Designing a Minibinder Against BolA

A histidine sits partway along a helix of BolA, a transcriptional regulator from Alphaproteobacteria, with arginines toward one end of the site and small hydrophobic side chains toward the other. Beside it run a strand and loops that hold more histidines. This surface is the target for a minibinder of 94 residues. Every structure and every effect on binding described here comes from computation, not from measurement.

The target sequence is: MSTKDTISAKLTAEFSPDYLNVIDESENHRGHGGWREGGETHFRVQISAKAFEGMNRVARHRAIHEILAEELADSVHALALEIRTPDEPDPRAARVAGQG

The starting binder sequence is: PIKYEDDDFVIDIYYVKPGKYLAILYLKKEVSKDISKEELKKIAKKGAKIALKVAKKLGIKNAKFKFILSVPPNGISISFDYDPNSGFFDFEIN

Backbone model:
């Protein structure tokens, strides 16, 4: 199972998100020192889940980092997190939803 | 994980394997979108040095660390490494 699939499965099982997008951004670092063939070293996680209600920013990041600690310690060099709840504005949806 | 908190940082330190740890540093105060890479590295090193002192007090010596600094407001992070022989290296802002 790829690292991307592992991250997606762990986040889905733990948080039951209504939106999840796990992006391998390793190509953005091609040609830099440390870049590796096969990618899967740099990820962006875009996640929305009710599970984050009542959590401040630190608590939300800790919850995700704790679930992904093995990956962060091993193959995942960098992890960028975009975390919201369904009741919070989705910056990606603002283009259309803002007309309501 | 080993947990530490002060006025500036929340710090979680995870055991990975013999001689290797992962420390995640959470900066409490938001930073300007215009903050320089140099200033971000200074903040990262400050938090990492605190984590290393916490680890040392708990008997962790001569260990390599991977550090991640989480910077408000929107998931900006700095990844970097520490080797007791070489110091801090491989800073990357994401």
């Amino acid at each position: 199972m790829s690292t991307k699939d592992t991250i997606s499965a762990k986040l889905t099982a733990e948080f039951s998100p209504d939106y999840l997008n796990v992006i391998d951004e390793s190509e953005n670092h091609r040609g830099h020192g440390g870049w590796r063939e096969g990618g899967e070293t740099h990820f962006r996680v875009q996640i929305s889940a009710k599970a984050f209600e009542g959590m401040n920013r630190v608590a939300r990041h800790r919850a995700i980092h704790e679930i992904l600690a093995e990956e962060l310690a091993d193959s995942v060099h960098a992890l960028a997190l975009e975390i919201r709840t369904p009741d919070e504005p989705d910056p990606r949806a603002a283009r259309v939803a803002g007309q309501g | 994980p080993i947990k530490y908190e002060d006025d500036d940082f929340v710090i979680d330190i995870y055991y990975v394997k013999p001689g290797k740890y992962l420390a995640i540093l959470y900066l409490k105060k938001e930073v300007s979108k215009d903050i320089s890479k140099e200033e971000l590295k200074k903040i990262a090193k400050k938090g990492a040095k605190i984590a290393l002192k916490v680890a040392k007090k708990l008997g962790i010596k001569n260990a390599k660390f991977k550090f991640i600094l989480s910077v408000p407001p929107n998931g900006i992070s700095i990844s970097f490494d520490y080797d007791p022989n070489s110091g801090f290296f491989d800073f990357e802002i994401n």

Each trial alters the running best, which at first is the starting design, and a substitution is carried forward only if the trial improves on it.

1. Should we expect a gain, a loss or no change in binding from Asp12 to Gln, on the binder's second strand? A predicted loss. Asp12 forms a salt bridge with the target's Arg62, and with glutamine in its place the binder can no longer be positioned reliably on the target. Glutamine is both longer and uncharged, so we can infer that this spot suits a short acidic side chain.

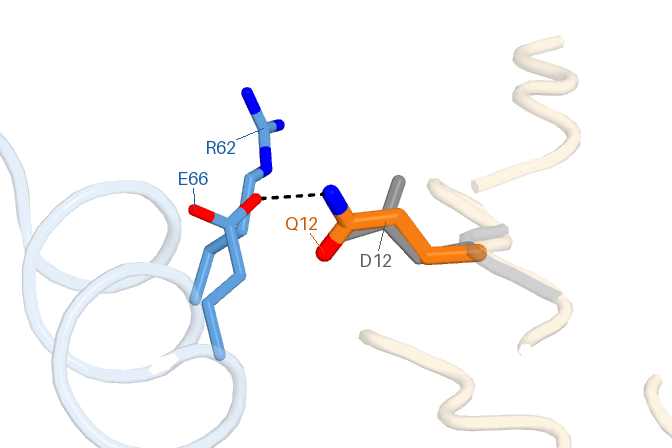
Binder Asp12 to Gln is shown with the old side chain in gray, the new one in orange, and target Arg62 and Glu66 in blue. Each close-up shows one of several predicted models, with close polar atoms joined by dashes; the description keeps to bonds found in a majority of the models.

2. Does Leu27 to Val, on the binder's third strand, do anything to binding at all? Not really, it is predicted to be neutral. Leucine only grazes the target's Arg57, and valine only grazes the neighboring Val58. Elsewhere, binder Asn94 gains a hydrogen bond to target His42 while binder Ser70 loses one to Arg57. Leucine stays.

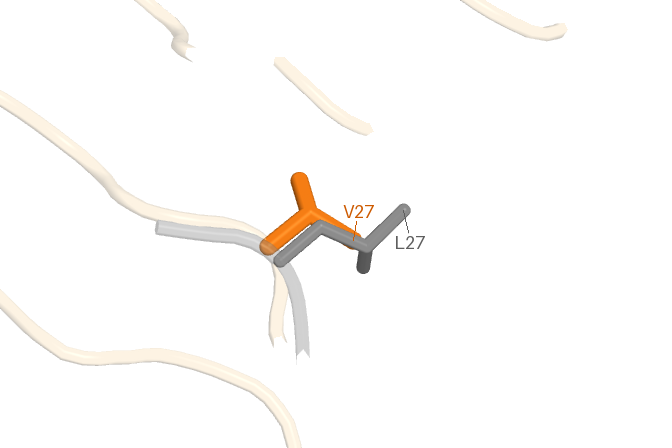
Binder Leu27 to Val is shown, with no target residue near enough to draw.

3. Assuming the Val71 to Ala variant were built, would it beat the running best at binding the target? Probably not; they are predicted to be even. This position on the binder's fourth strand just brushes target Arg57 with either side chain, so valine's extra bulk seems to contribute little.

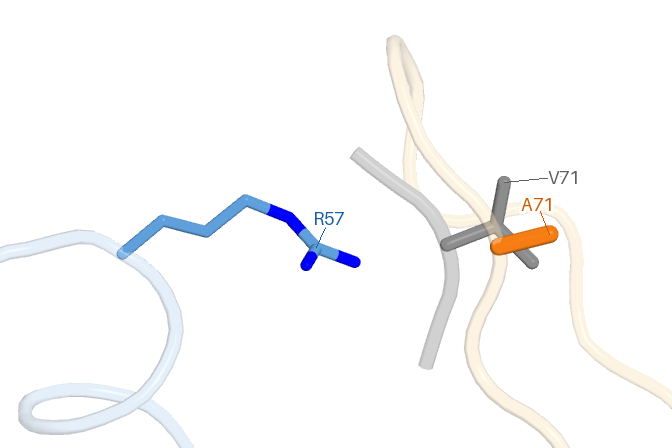
Binder Val71 to Ala is shown beside target Arg57.

4. Gain, loss or no change from Asp12 to Leu together with Lys20 to Gly? A large predicted loss. Binder Asp12 had its salt bridge with target Arg62, while Lys20, on the binder's third strand, hardly reached target Ala73. The variant has no dependable placement on the target. Removing the acid is a natural suspect after the first trial, but glycine can also destabilize a strand, and this trial cannot divide the blame.

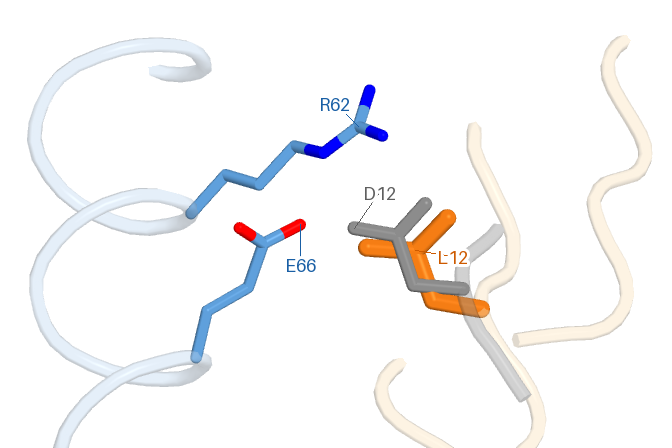
Binder Asp12 to Leu is shown with target Arg62 and Glu66.

5. Does Leu27 to Met make any difference to binding? Not really, the prediction is about the same. Leucine's faint contact with target Arg57 gives way to no consistent contact at all, and binder Ser70 again loses its hydrogen bond to that arginine. With leucine, valine and methionine faring alike, binder position 27 appears to matter little to the interface.

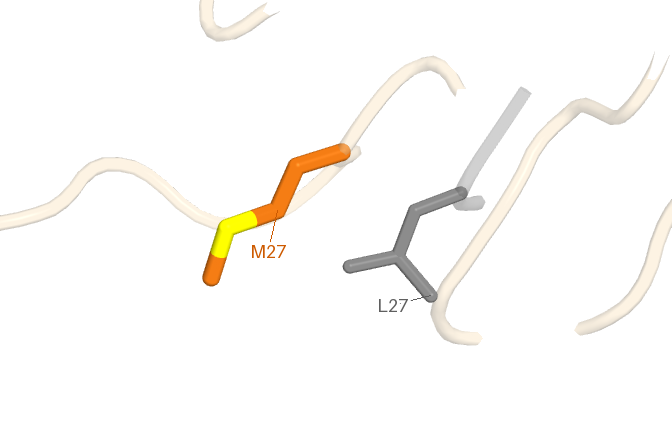
Binder Leu27 to Met is shown, with the target too distant to appear.

6. If the Pro73 to Ser variant were built, would it outdo the running best? Most likely yes, and by a wide predicted margin. Proline in this binder loop has no lasting contact with the target, whereas serine brings a backbone hydrogen bond to target Arg57. Next door, binder Pro72 now settles against target Val58 and His61, although binder Ser70 loses its hydrogen bond to Arg57. Proline's ring restricts the backbone, so removing it plausibly lets the loop fit the helix more closely. Ser73 is carried forward.

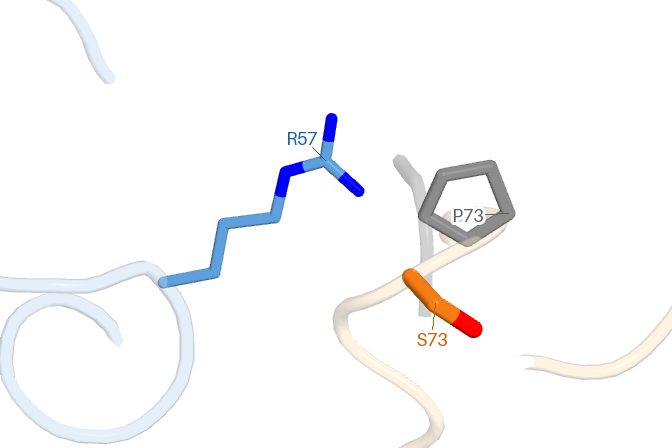
Binder Pro73 to Ser is shown next to target Arg57.

7. Is it gain, loss or no change for Tyr26 to Phe, on the binder's third strand? A predicted gain. Tyrosine lies against target Val58, His61, Arg62 and His65 and hydrogen bonds to His65. Phenylalanine, lacking the hydroxyl, gives up that bond and the Val58 contact but keeps the rest. Binder Glu30 gains a salt bridge with target Arg57, while hydrogen bonds disappear from binder Lys66, Ser73 and Glu92 to target His77, Arg57 and His29, respectively. The ring's packing seems to matter more than the hydroxyl, though so mixed an exchange offers no single cause. Phe26 joins the running best.

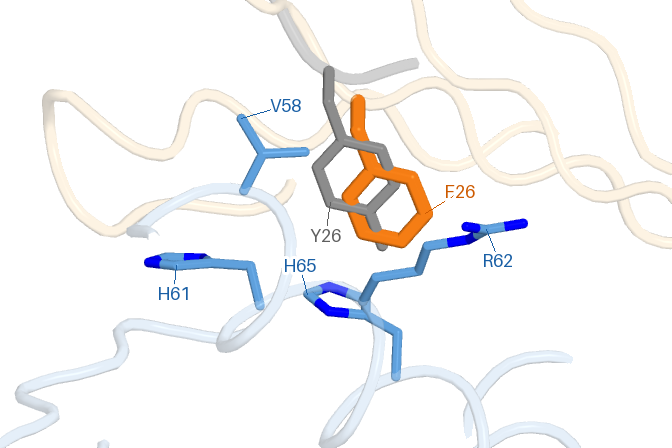
Binder Tyr26 to Phe is shown among target Val58, His61, Arg62 and His65.

8. Does Glu92 to Lys, near the end of the binder chain, do anything to binding? Yes, it is predicted to weaken it. In the running best, glutamate only skims target Gly33, Gly34 and His77. Lysine rests more fully on the glycines, but binder Ser79 loses its hydrogen bond to the backbone of target His77. The new packing may be a poor trade for that bond, and glutamate stays.

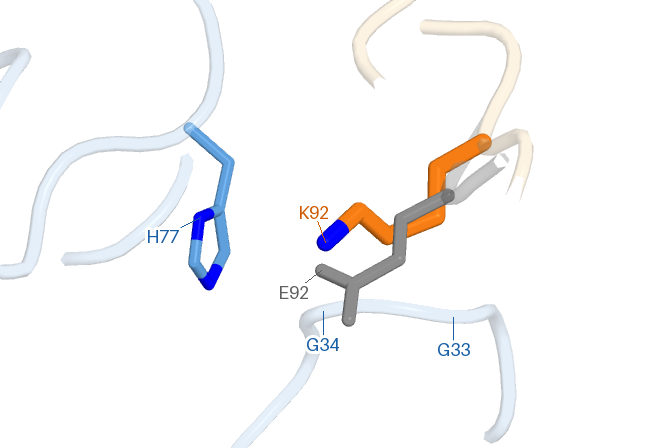
Binder Glu92 to Lys is shown with target Gly33, Gly34 and His77.

9. Suppose the Tyr14 to Met variant were built: would it bind better than the running best? Probably not; it is predicted to fall far short. From the binder's second strand, tyrosine covers target Ala69, which methionine scarcely reaches. The salt bridge from binder Glu30 to target Arg57 also goes, though binder Glu92 gains a hydrogen bond to target His77. A broad, rigid ring probably covers a small alanine better than a flexible chain can.

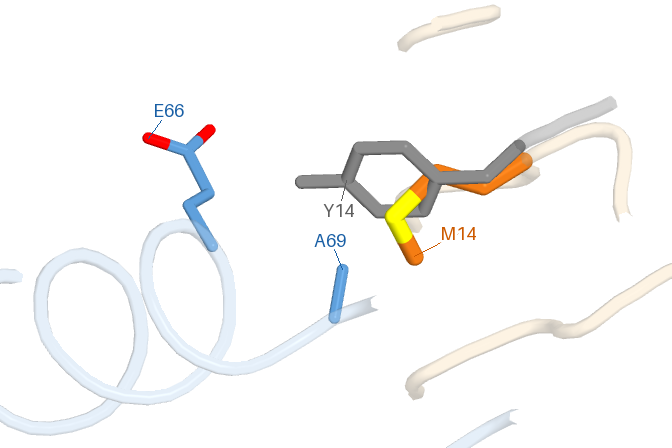
Binder Tyr14 to Met is shown facing target Glu66 and Ala69.

10. Gain, loss or no change from Val10 to Ile combined with Lys66 to Leu? A computed gain. On the binder's second strand, valine touches target Val58 and Arg62, and isoleucine keeps only Arg62. On the fourth strand, lysine hydrogen bonds to the backbone of target Leu72, Asp74 and Val76 and leans on Leu72 and Ala73, while leucine keeps only Ala73. Binder Ser77 now presses against target His65, and binder Leu22 leaves target Leu72. Since contacts are mostly lost, they do not readily explain the gain, and neither substitution can be credited alone. Both are carried forward.

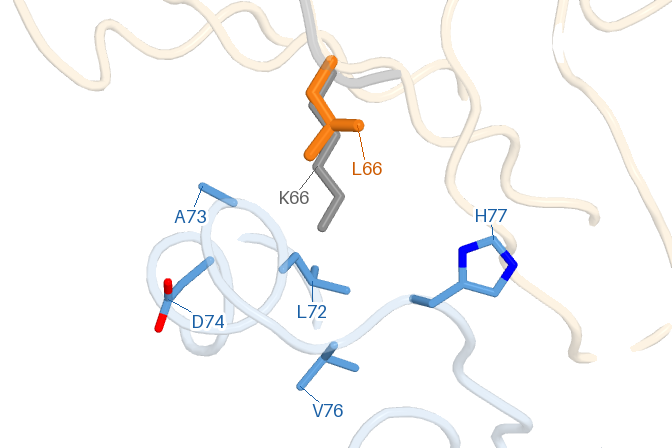
Binder Lys66 to Leu is shown with target Leu72, Ala73, Asp74, Val76 and His77.

11. Does Ser77 to Ala, on the binder's fifth strand, affect binding at all? Yes, predicted binding weakens. Serine sits against target His65, hydrogen bonds to it, and pairs backbone to backbone with target Leu79. Alanine preserves the packing and the pairing but has no hydroxyl to offer the histidine. With no other contact changing, that hydrogen bond is the likely difference.

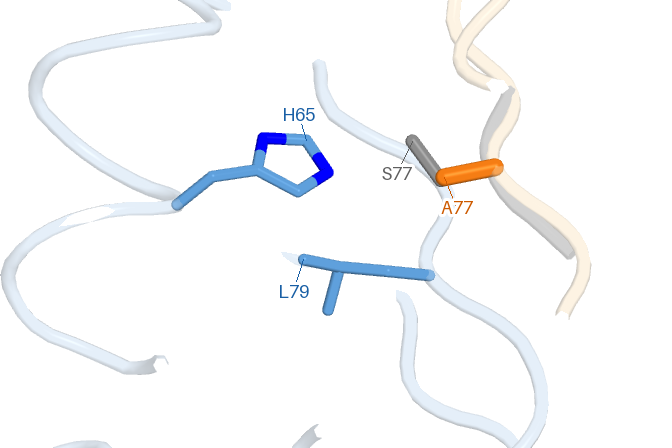
Binder Ser77 to Ala is shown with target His65 and Leu79.

12. Would a Ser77 to Val variant, once built, beat the running best? Probably not; it is expected to bind far less well. Valine keeps the backbone pairing with target Leu79 and the packing on His65, and adds hydrophobic contact with target Leu79 and Leu81. Binder Glu92 also comes to rest on target Gly33. Yet the hydrogen bond to His65 is gone again, and the larger loss than with alanine suggests that a branched side chain crowds this space.

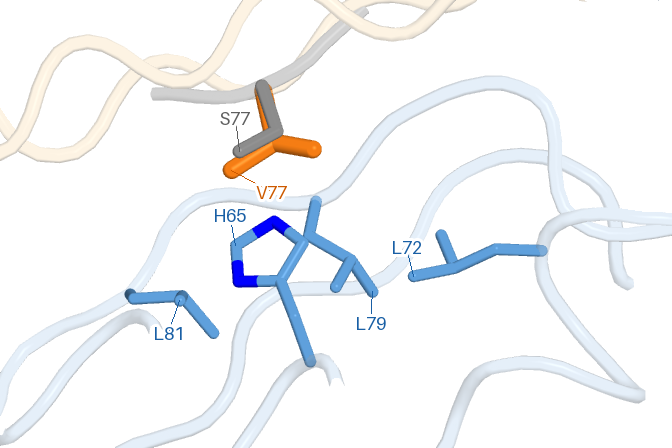
Binder Ser77 to Val is shown among target His65, Leu72, Leu79 and Leu81.

13. What comes of Ser77 to Phe: gain, loss or no change? A large modelled loss. The ring touches target His65, Leu72, His77, Ala78 and Leu79, and binder Leu22 regains target Leu72. But serine's hydrogen bonds to His65 and Leu79 vanish, binder Gly75 unpairs from target Leu81, and binder Ser79 loses its backbone pairing and a further hydrogen bond with target His77. The ring apparently wedges the binder's strand away from the target's, a cost that extra packing does not repay.

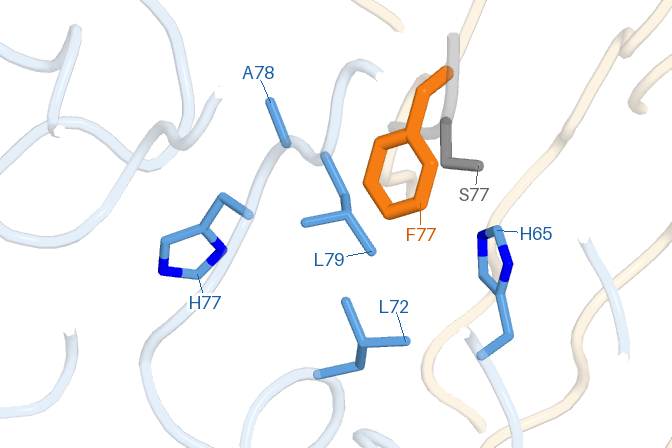
Binder Ser77 to Phe is shown with target His65, Leu72, His77, Ala78 and Leu79.

14. Does Ile24 to Val, on the binder's third strand, change binding at all? Not really, it is computed to be neutral. Both branched hydrophobic side chains lie against target His65, so the shorter one seems to reach far enough. The running best keeps isoleucine.

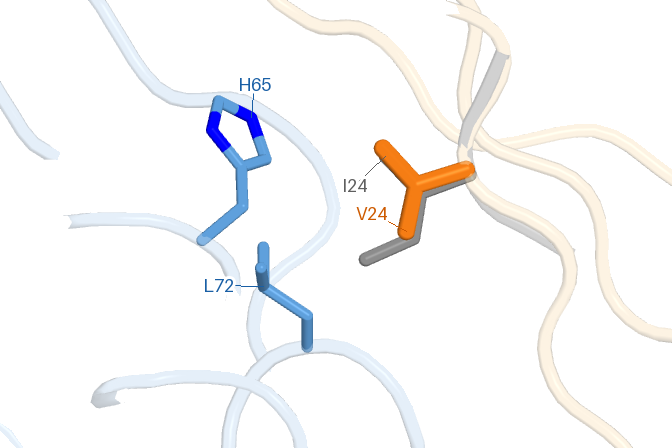
Binder Ile24 to Val is shown near target His65 and Leu72.

15. Assuming we built the Ile68 to Thr variant, would it bind more tightly than the running best? Probably not; the prediction puts them level. From the binder's fourth strand, isoleucine packs against target Leu72, while the smaller, more polar threonine makes only glancing contact with Leu72 and His65. Binder Leu22 takes up packing on Leu72 and binder Glu92 meets target Gly33, which may compensate. Isoleucine stays.

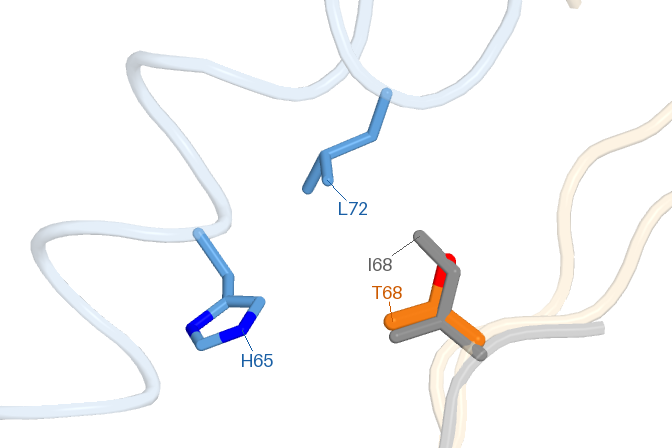
Binder Ile68 to Thr is shown alongside target His65 and Leu72.

16. Gain, loss or no change from Asp12 to Glu? A predicted loss. The salt bridge with target Arg62 survives, and binder Glu92 picks up contact with target Gly33. However, the longer side chain now reaches target Glu66, bringing negative charges together. Repulsion is the likely cost. Taken with the glutamine result, this suggests that binder position 12 needs both aspartate's charge and its short reach.

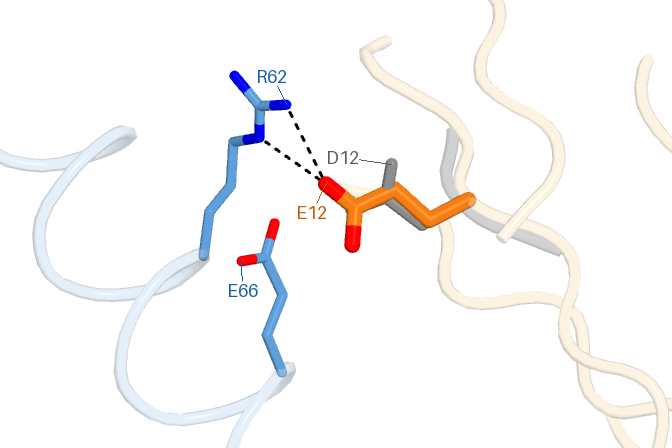
Binder Asp12 to Glu is shown beside target Arg62 and Glu66.

17. Does Glu30 to Gln, in a binder loop, do anything to binding? Not really, little change is predicted. Glutamate's salt bridge with target Arg57 dwindles to a light touch from glutamine. The contacts do not explain why this costs so little, though a loop salt bridge can be worth little when water competes for both partners. Glutamate stays.

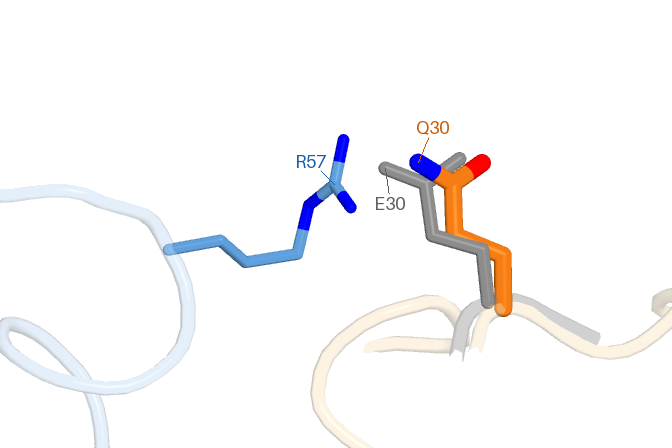
Binder Glu30 to Gln is shown with target Arg57.

The best design overall comes from trial 10 and carries Val10 to Ile, Tyr26 to Phe, Lys66 to Leu and Pro73 to Ser. It is predicted to bind far better than the starting design, and its interface is modelled with confidence.

Its sequence is: PIKYEDDDFIIDIYYVKPGKYLAILFLKKEVSKDISKEELKKIAKKGAKIALKVAKKLGIKNAKFLFILSVPSNGISISFDYDPNSGFFDFEIN

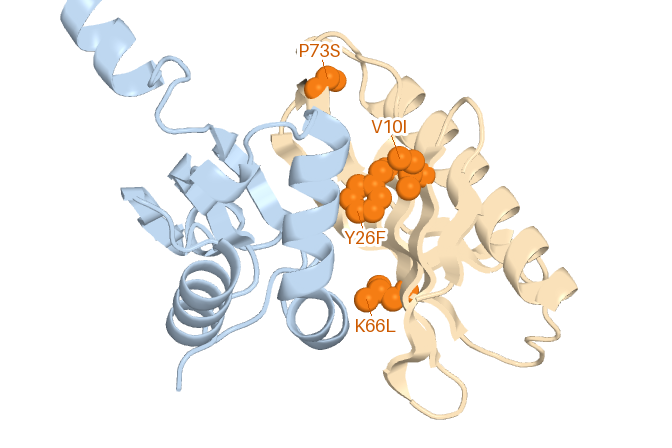
The whole final complex is shown with the target in pale blue, the binder in pale orange, and the side chains that differ from the start as orange spheres.

So what does this target want from a binder? Along its helix, the predictions favor a largely hydrophobic sheet: binder Phe26 against target His61, Arg62 and His65, and binder Tyr14, rather than methionine, over target Ala69. They favor aspartate at binder position 12, meeting target Arg62 without pressing a negative charge against Glu66. They prefer serine to proline at binder position 73, with neighboring Pro72 resting on target Arg57, Val58 and His61, and they support binder Ile10 and Leu66 as a pair.

Along the target's strand, the predictions favor backbone pairing of binder Gly75, Ser77 and Ser79 with target Leu81, Leu79 and His77, respectively. Binder position 77 does best with serine, which is small and can hydrogen bond to target His65. Removing its hydroxyl is disfavored, swapping it for hydrophobic bulk is worse, and lysine at binder position 92 is also best avoided. Binder positions 24, 27, 30, 68 and 71 accept the substitutions tried with little predicted effect.